The target is a DUF306 domain-containing protein from a Poribacteria bacterium, possibly just one domain of it. The binder is a 63-residue miniprotein.

Target sequence: MVHGRAIGRRARIALMRIALAAAIAGCAGSSSTEDPSGVLDPGDDPVDIAPQTLEGGAWTLISYVHEGEDDDVPDFMQITARFEADEGQVGVGSLSGSAGCNQYGGPYVAEDGAIAFDHLAWTEMACAPEIMAHEMAFLGVMSSVTRYTTTATRLMLTDDTGEESATFRR

Starting binder: NDYADRFIDLIEDFLERYADYFQEYDEDDGYRYRAYMPNYREFFPGYPSDDGYVYIRVTKPKQ

A model of the two together, with the target as the first chain:
Amino acid sequence: MVHGRAIGRRARIALMRIALAAAIAGCAGSSSTEDPSGVLDPGDDPVDIAPQTLEGGAWTLISYVHEGEDDDVPDFMQITARFEADEGQVGVGSLSGSAGCNQYGGPYVAEDGAIAFDHLAWTEMACAPEIMAHEMAFLGVMSSVTRYTTTATRLMLTDDTGEESATFRR
Amino acid sequence: NDYADRFIDLIEDFLERYADYFQEYDEDDGYRYRAYMPNYREFFPGYPSDDGYVYIRVTKPKQ
Repeated sequence: MVHGRAIGRRARIALMRIALAAAIAGCAGSSSTEDPSGVLDPGDDPVDIAPQTLEGGAWTLISYVHEGEDDDVPDFMQITARFEADEGQVGVGSLSGSAGCNQYGGPYVAEDGAIAFDHLAWTEMACAPEIMAHEMAFLGVMSSVTRYTTTATRLMLTDDTGEESATFRR
Repeated sequence: NDYADRFIDLIEDFLERYADYFQEYDEDDGYRYRAYMPNYREFFPGYPSDDGYVYIRVTKPKQ
């Protein structure tokens, strides 16, 4: 019998490639590519008038609620999320961003206010304890997310009850 | 540019090239991978590695 580990490794690598392909880091290193004004109306993009799309530019986290603690993101940190749809898809693609210290991402599927991240991946480097605490809390929220809402300038991600939440601006 | 500016491309290329050297750890509810990557600073600027290893954690898929 072929060891399931060898087959599992290929299948897991394929699964990891899907997950990691969806975990797009939106910035190179500590590049301060600030949130581009991604809300432009070029004549080519048919989604301009629709409800604000999840995709189309980086979101910057302003606050979150994790385990009953409502925290603002400190000014010296920048935590981001960018959703990039797969070619020819709507609401299916890659999440990527900075979680404060580490880059993170994963695949997403979003439809009608529901969103799922199959899994998330991030590098494991250490920064100052305050940065790590915010990063861990943020990644904890993101791991529980099942719902999203958008306006022209806001994205809110929540779990089923709204007890875990992340609020972004654009 | 090559894959240096995109996290996903870096991770995919990293895993494909070093898959035989990865160690999988199941800490809590996830997997942890590492690989020797002496040029890691081209891909992960600011990553502090004294030994040339890069560590990546992946959550388990939720069902």

The site on the target includes a stretch of strand and loop from Asp118 to Met125, flanked by hydrophobic residues such as Leu15, Ile18, Leu20 and Ile24. Every structure and binding effect described here is computed, not measured. Each step tests one or more substitutions on the working design, the best binder so far, which at the outset has no reliably predicted position on the target.

If I56R went into the binder, would the predicted complex be more or less stable? Less stable. Neither version docks convincingly, so contacts offer no explanation. Putting a charge in place of a hydrophobic residue in the third strand may disturb the binder's own fold.

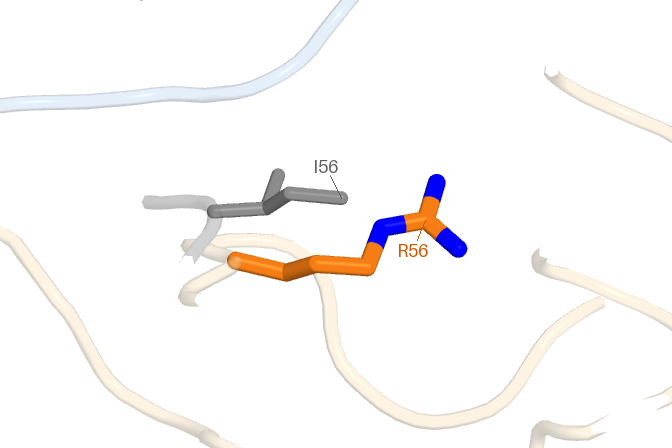
I56R, with no target residue near enough to draw; in all close-ups the old side chain is gray, the new one orange and target residues blue. These views use one predicted model apiece and draw its polar contacts as dashes; the text follows the consensus of the predictions, so the two can differ.

Is L15F a predicted upgrade? No, more of a sidegrade. A larger, aromatic side chain in the binder's first helix keeps the position hydrophobic and leaves the docking just as uncertain.

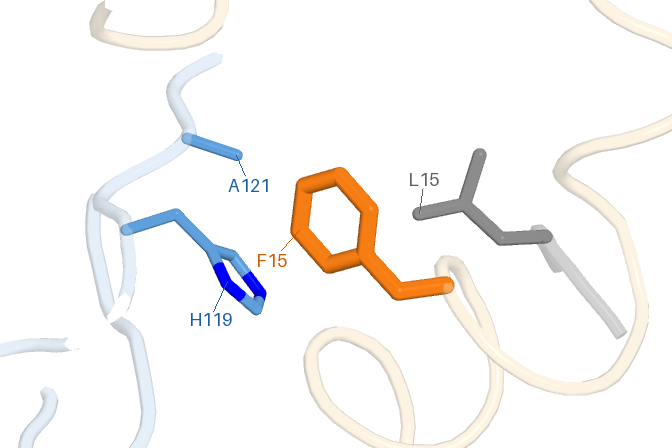
L15F beside target His119 and Ala121, with the old binder overlaid on the new pose.

How is the R32G variant expected to fare against the working design? It fares worse. There is no dependable pose before or after. Glycine removes a positive charge and makes the second strand more flexible, and either change could be responsible.

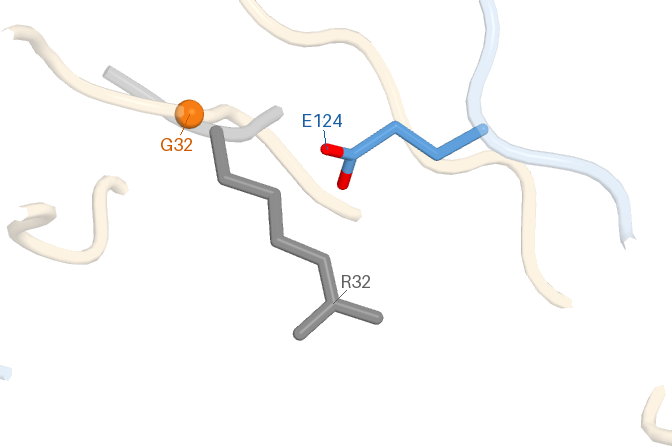
R32G beside target Glu124.

Would E16D + K62L make the modelled complex more or less stable? About equally stable. One substitution shortens an acid in the first helix, and the other makes a loop residue near the binder's end hydrophobic. The binder still finds no clear position.

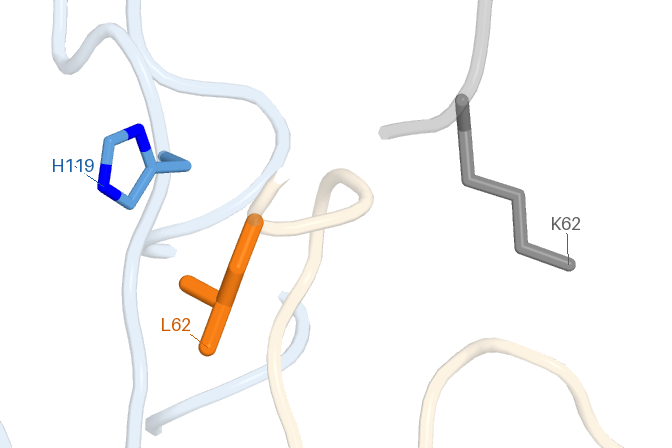
K62L beside target His119, with the old binder overlaid on the new pose.

Is V58R an upgrade in the predictions? No, a sidegrade. A long, charged side chain replaces a small hydrophobic one in the third strand. With both versions poorly placed, the tie says little about what a docked binder would need here.

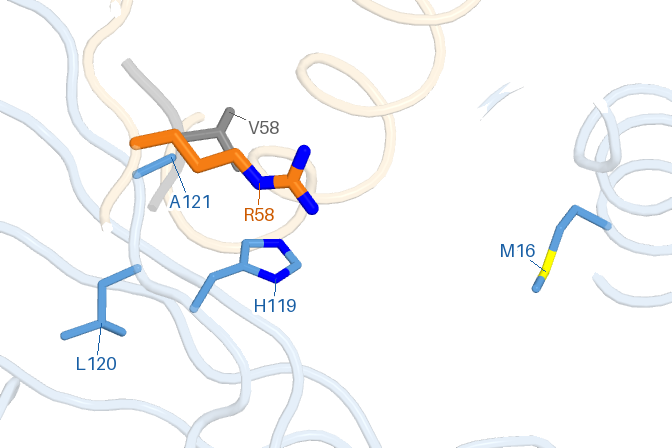
V58R with target Met16, His119, Leu120 and Ala121.

How does the I8L variant fare in the model? About the same as the working design. Leucine keeps the size and hydrophobicity of this first-helix residue, and the pose stays unresolved. The starting sequence remains the working design.

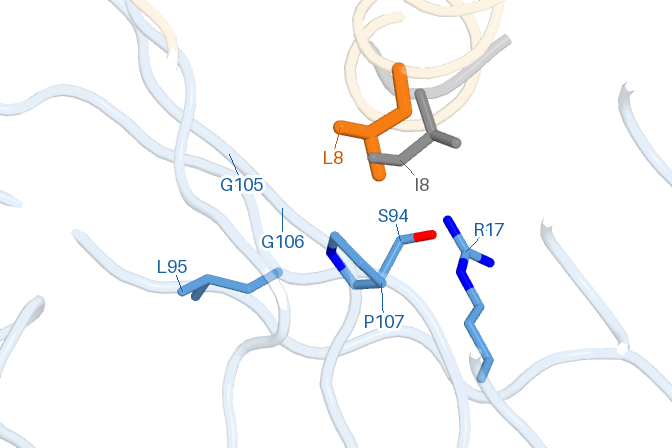
I8L with target Arg17, Ser94, Leu95 and Gly105 to Pro107, with the old binder overlaid on the new pose.

With Q23E in the binder, would the computed complex be more or less stable? Far more stable. The binder now takes up a defined position, yet Glu23, in its first strand, makes no consistent contact with the target. The added negative charge may act indirectly, through the binder's fold or overall charge. Q23E is carried into the working design.

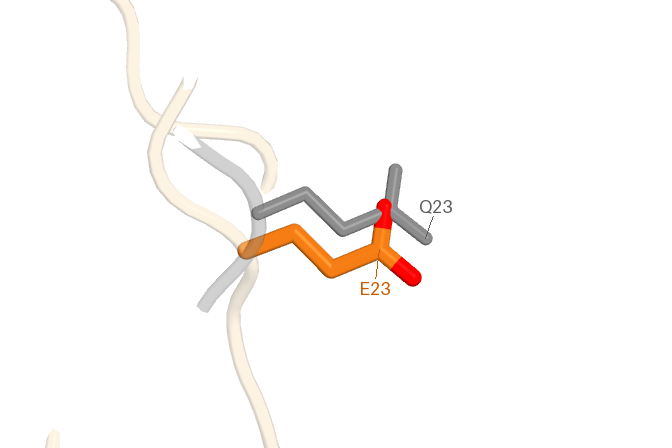
Q23E, with the old binder overlaid on the new pose and no target residue near enough to draw.

Is A4S + L10I a predicted upgrade? No, a sidegrade. In the first helix, Ala4 only grazes target His119, whereas Ser4 rests against it and hydrogen bonds to it through the backbone. Ile10 keeps the leucine's contact with target Met16 and also reaches Leu20. Together these additions bring no clear benefit, and the pair is set aside.

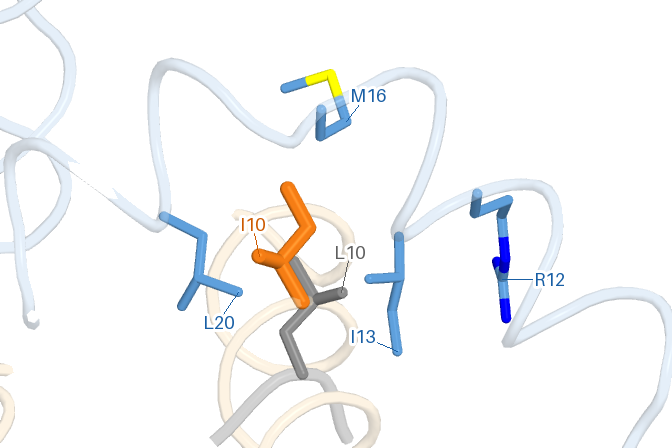
L10I with target Arg12, Ile13, Met16 and Leu20.

How is the E42N variant expected to fare? About equally. Neither the acid nor the neutral amide at this loop position holds a contact with the target. Elsewhere, binder Ala4 gains a backbone hydrogen bond to target His119, so that bond does not require serine.

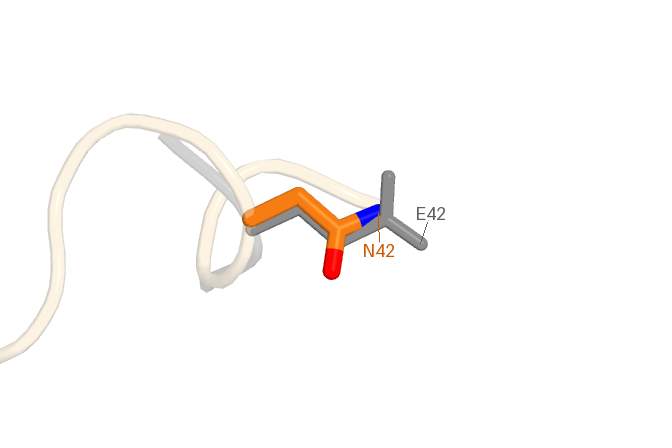
E42N, with the old binder overlaid on the new pose and no target residue near enough to draw.

If R57E went in, would the predicted complex be more or less stable? Far less stable. Arg57, in the binder's third strand, pairs backbone to backbone with target Trp122 and lies against both Trp122 and Glu124. With glutamate, the binder loses its defined pose. Arginine's long, positive side chain probably suits an aromatic ring next to an acid, while glutamate would cover less of the ring and repel Glu124.

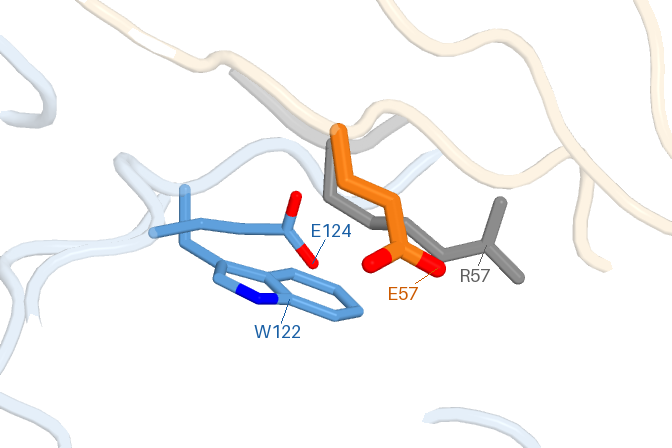
R57E with target Trp122 and Glu124, the variant overlaid on the earlier design's pose.

Is T59Y an upgrade in the model? No, a large downgrade. Thr59, in the loop just after the third strand, makes backbone hydrogen bonds with target His119 and Leu120 and sits against Trp122. Its side-chain hydroxyl also bonds to the backbone of Leu120. With tyrosine, no reliable pose remains. Its hydroxyl likely sits too far out to make the same bond, and its ring may crowd the closely paired backbones.

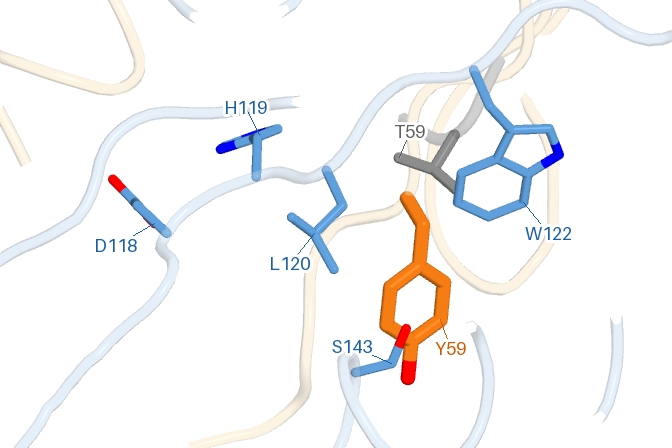
T59Y with target Asp118, His119, Leu120, Trp122 and Ser143.

How does the P48Q variant fare in the predictions? Far better than the working design. Pro48, in a binder loop, rests on target Met125, while Gln48 only brushes it, so direct contact does not explain the gain. Removing proline's backbone constraint may let the loop settle more favorably. P48Q joins Q23E in the working design.

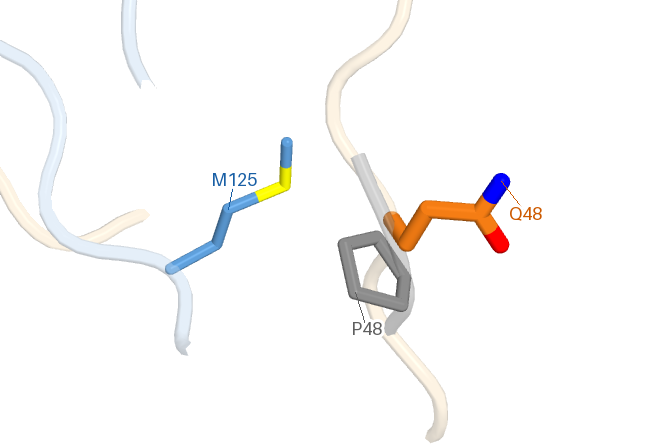
P48Q beside target Met125.

Would E12Y + E24V make the modelled complex more or less stable? More stable. Neither position, in the first helix and first strand respectively, touches the target consistently before or after. The pose shifts, bringing binder Val58 against target His119 and binder Pro61 against Asp118. Removing acids in favor of more hydrophobic side chains may help indirectly, but neither substitution can be credited alone. Both are carried forward.

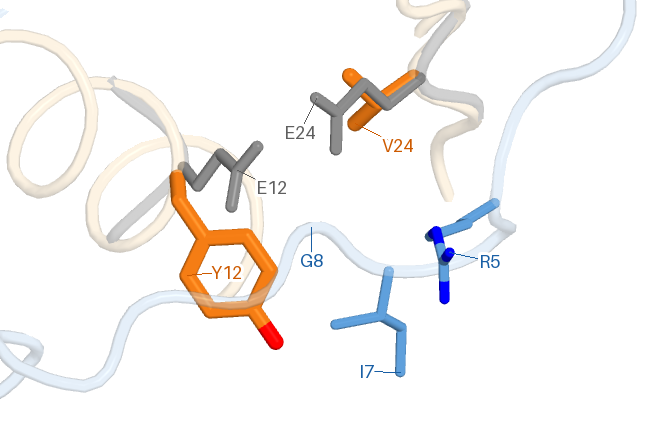
E12Y + E24V with target Arg5, Ile7 and Gly8, with the old binder overlaid on the new pose.

Is D5P + L10F a predicted upgrade? No, a downgrade. Position 5 stays clear of the target, while Phe10 trades the leucine's contacts with target Leu15 and Ile18 for one with Ile13. The binder moves, and its Tyr3, Val58 and Pro61 lose their packing against target Val92, His119 and Asp118, respectively. Proline could distort the first helix, or the bulkier ring could displace it; this step cannot separate the two.

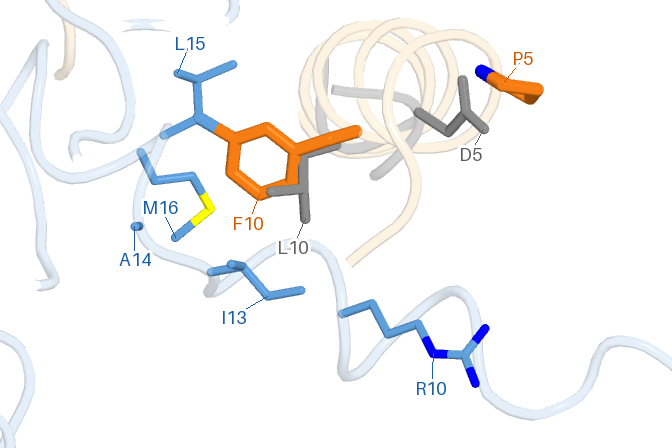
D5P + L10F with target Arg10 and Ile13 to Met16, with the old binder overlaid on the new pose.

How is the variant with A4S alone expected to fare? About equally. Ala4 now lies against target Asp118 and already has a backbone hydrogen bond to His119. Serine keeps that bond, adds one from its hydroxyl and packs against His119 instead of Asp118. The new bond may merely offset the hydroxyl's lost bonding to water. Alanine stays.

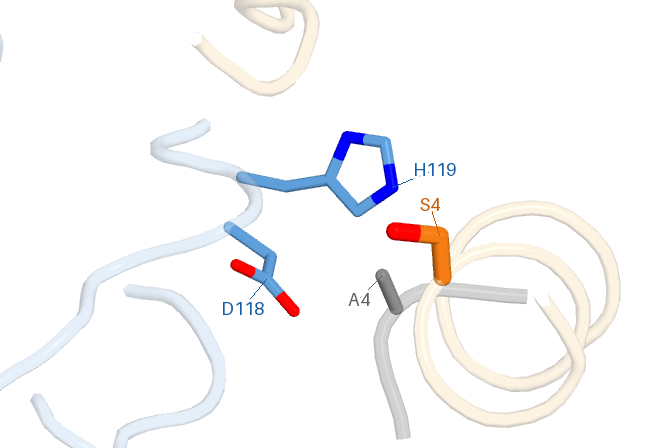
A4S with target Asp118 and His119, with the old binder overlaid on the new pose.

With D28E in the binder, would the computed complex be more or less stable? About equally stable. This loop residue grows longer but keeps its charge. The pose moves, though neither acid has a lasting contact with the target.

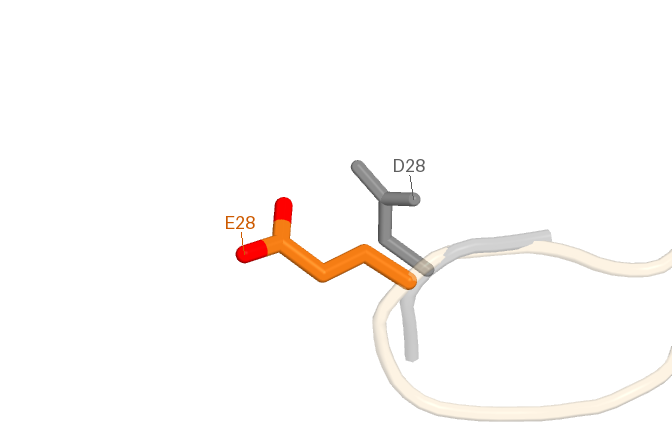
D28E, with no target residue near enough to draw.

Is F44S an upgrade in the predictions? No, a sidegrade. The loop residue Phe44 lies against target Ile24 and Thr123, whereas the small, polar serine only skims Gln103. As the pose shifts, binder Tyr40 comes to rest on Thr123, which may make up for the missing ring. Phenylalanine stays in the working design.

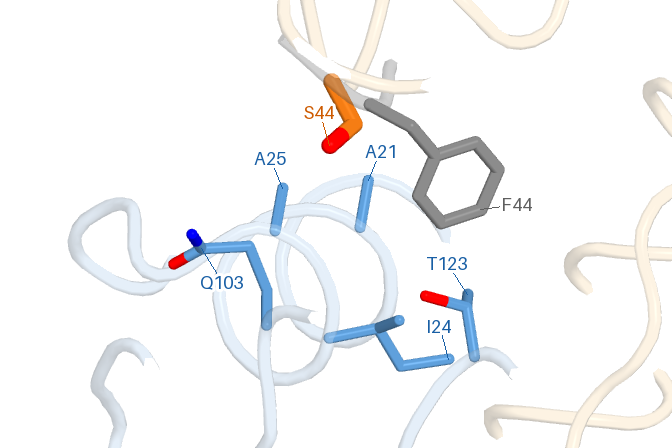
F44S with target Ala21, Ile24, Ala25, Gln103 and Thr123.

How does the V24I variant fare in the model? Much like the working design. Isoleucine is a little larger and, like valine, suits a strand. The pose shifts, but neither side chain engages the target consistently.

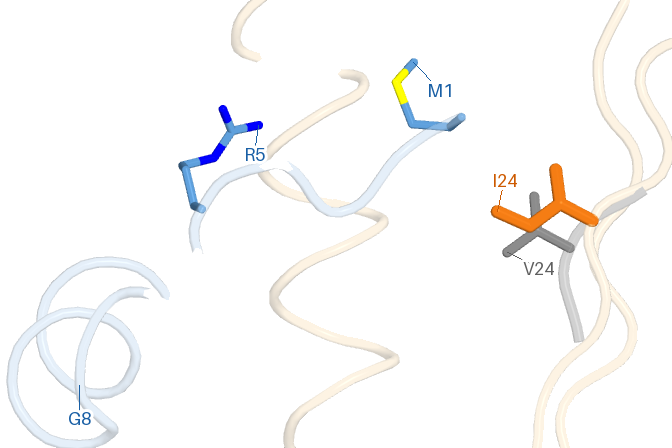
V24I with target Met1, Arg5 and Gly8.

If V24F went in, would the predicted complex be more or less stable? About equally stable. Even an aromatic ring finds no lasting target contact from this position. The binder shifts so that its Lys62 meets target Ser144 while its Pro61 leaves Asp118. Valine is retained.

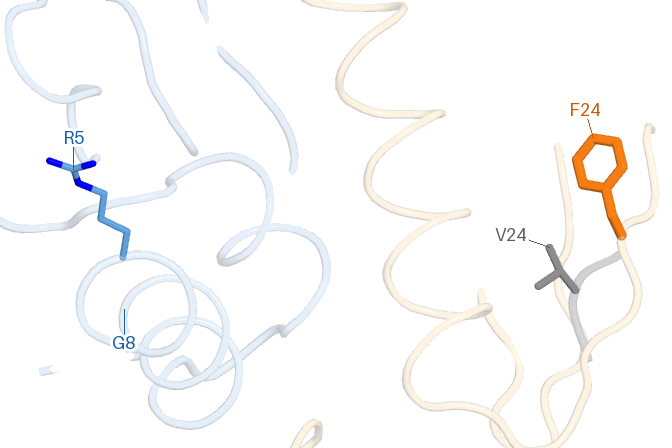
V24F with target Arg5 and Gly8.

The best design overall carries E12Y + Q23E + E24V + P48Q. It is predicted to bind far better than the starting binder, with a confidently modelled interface.

Final binder: NDYADRFIDLIYDFLERYADYFEVYDEDDGYRYRAYMPNYREFFPGYQSDDGYVYIRVTKPKQ

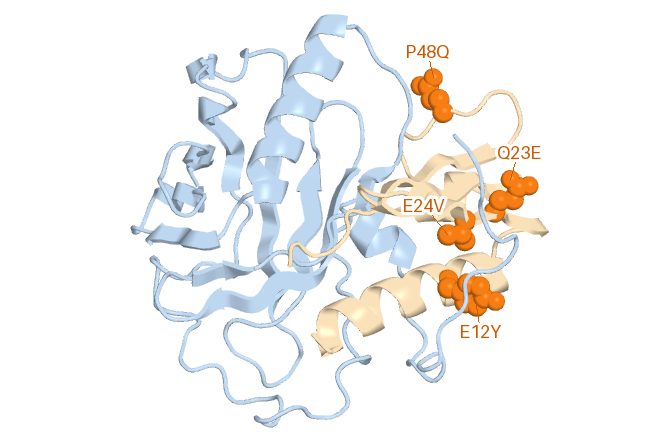
The whole final complex, with the target pale blue, the binder pale orange and the side chains that differ from the start as orange spheres.

What, then, do the predictions favor against this target? Above all, they favor a binder strand that pairs with the target's backbone: binder Tyr55 with Glu124, Arg57 with Trp122, and the adjoining Thr59 with Leu120. Position 57 appears to need a long, positive side chain and position 59 a small one with a hydroxyl, although only one alternative is tested at each. Binder Arg32 adds a salt bridge to target Glu124, while Val58 covers His119 and Ala121.

The binder's first helix supplies a largely hydrophobic face. Its Phe7 lies on target Gly106, Pro107, His119 and Ala121, its Ile8 on His119, its Leu10 on Leu15 and Ile18, and its Ile11 and Phe14 on Leu20. Position 4 accepts either alanine or serine. In the loops, binder Tyr47 covers target Thr123 and Met125, while the nearby ring of Phe44 appears dispensable.

The predictions argue against an acid at binder position 57, a bulky ring at 59, and proline at 5 combined with phenylalanine at 10. Arginine at 56 and glycine at 32 also fare worse, though both are judged without a reliable pose. Finally, the predictions favor Glu23, Gln48 and the pairing of Tyr12 with Val24, where isoleucine or phenylalanine does about as well as valine. These residues touch the target little or not at all, which suggests that positions supporting the interface deserve as much attention as those forming it.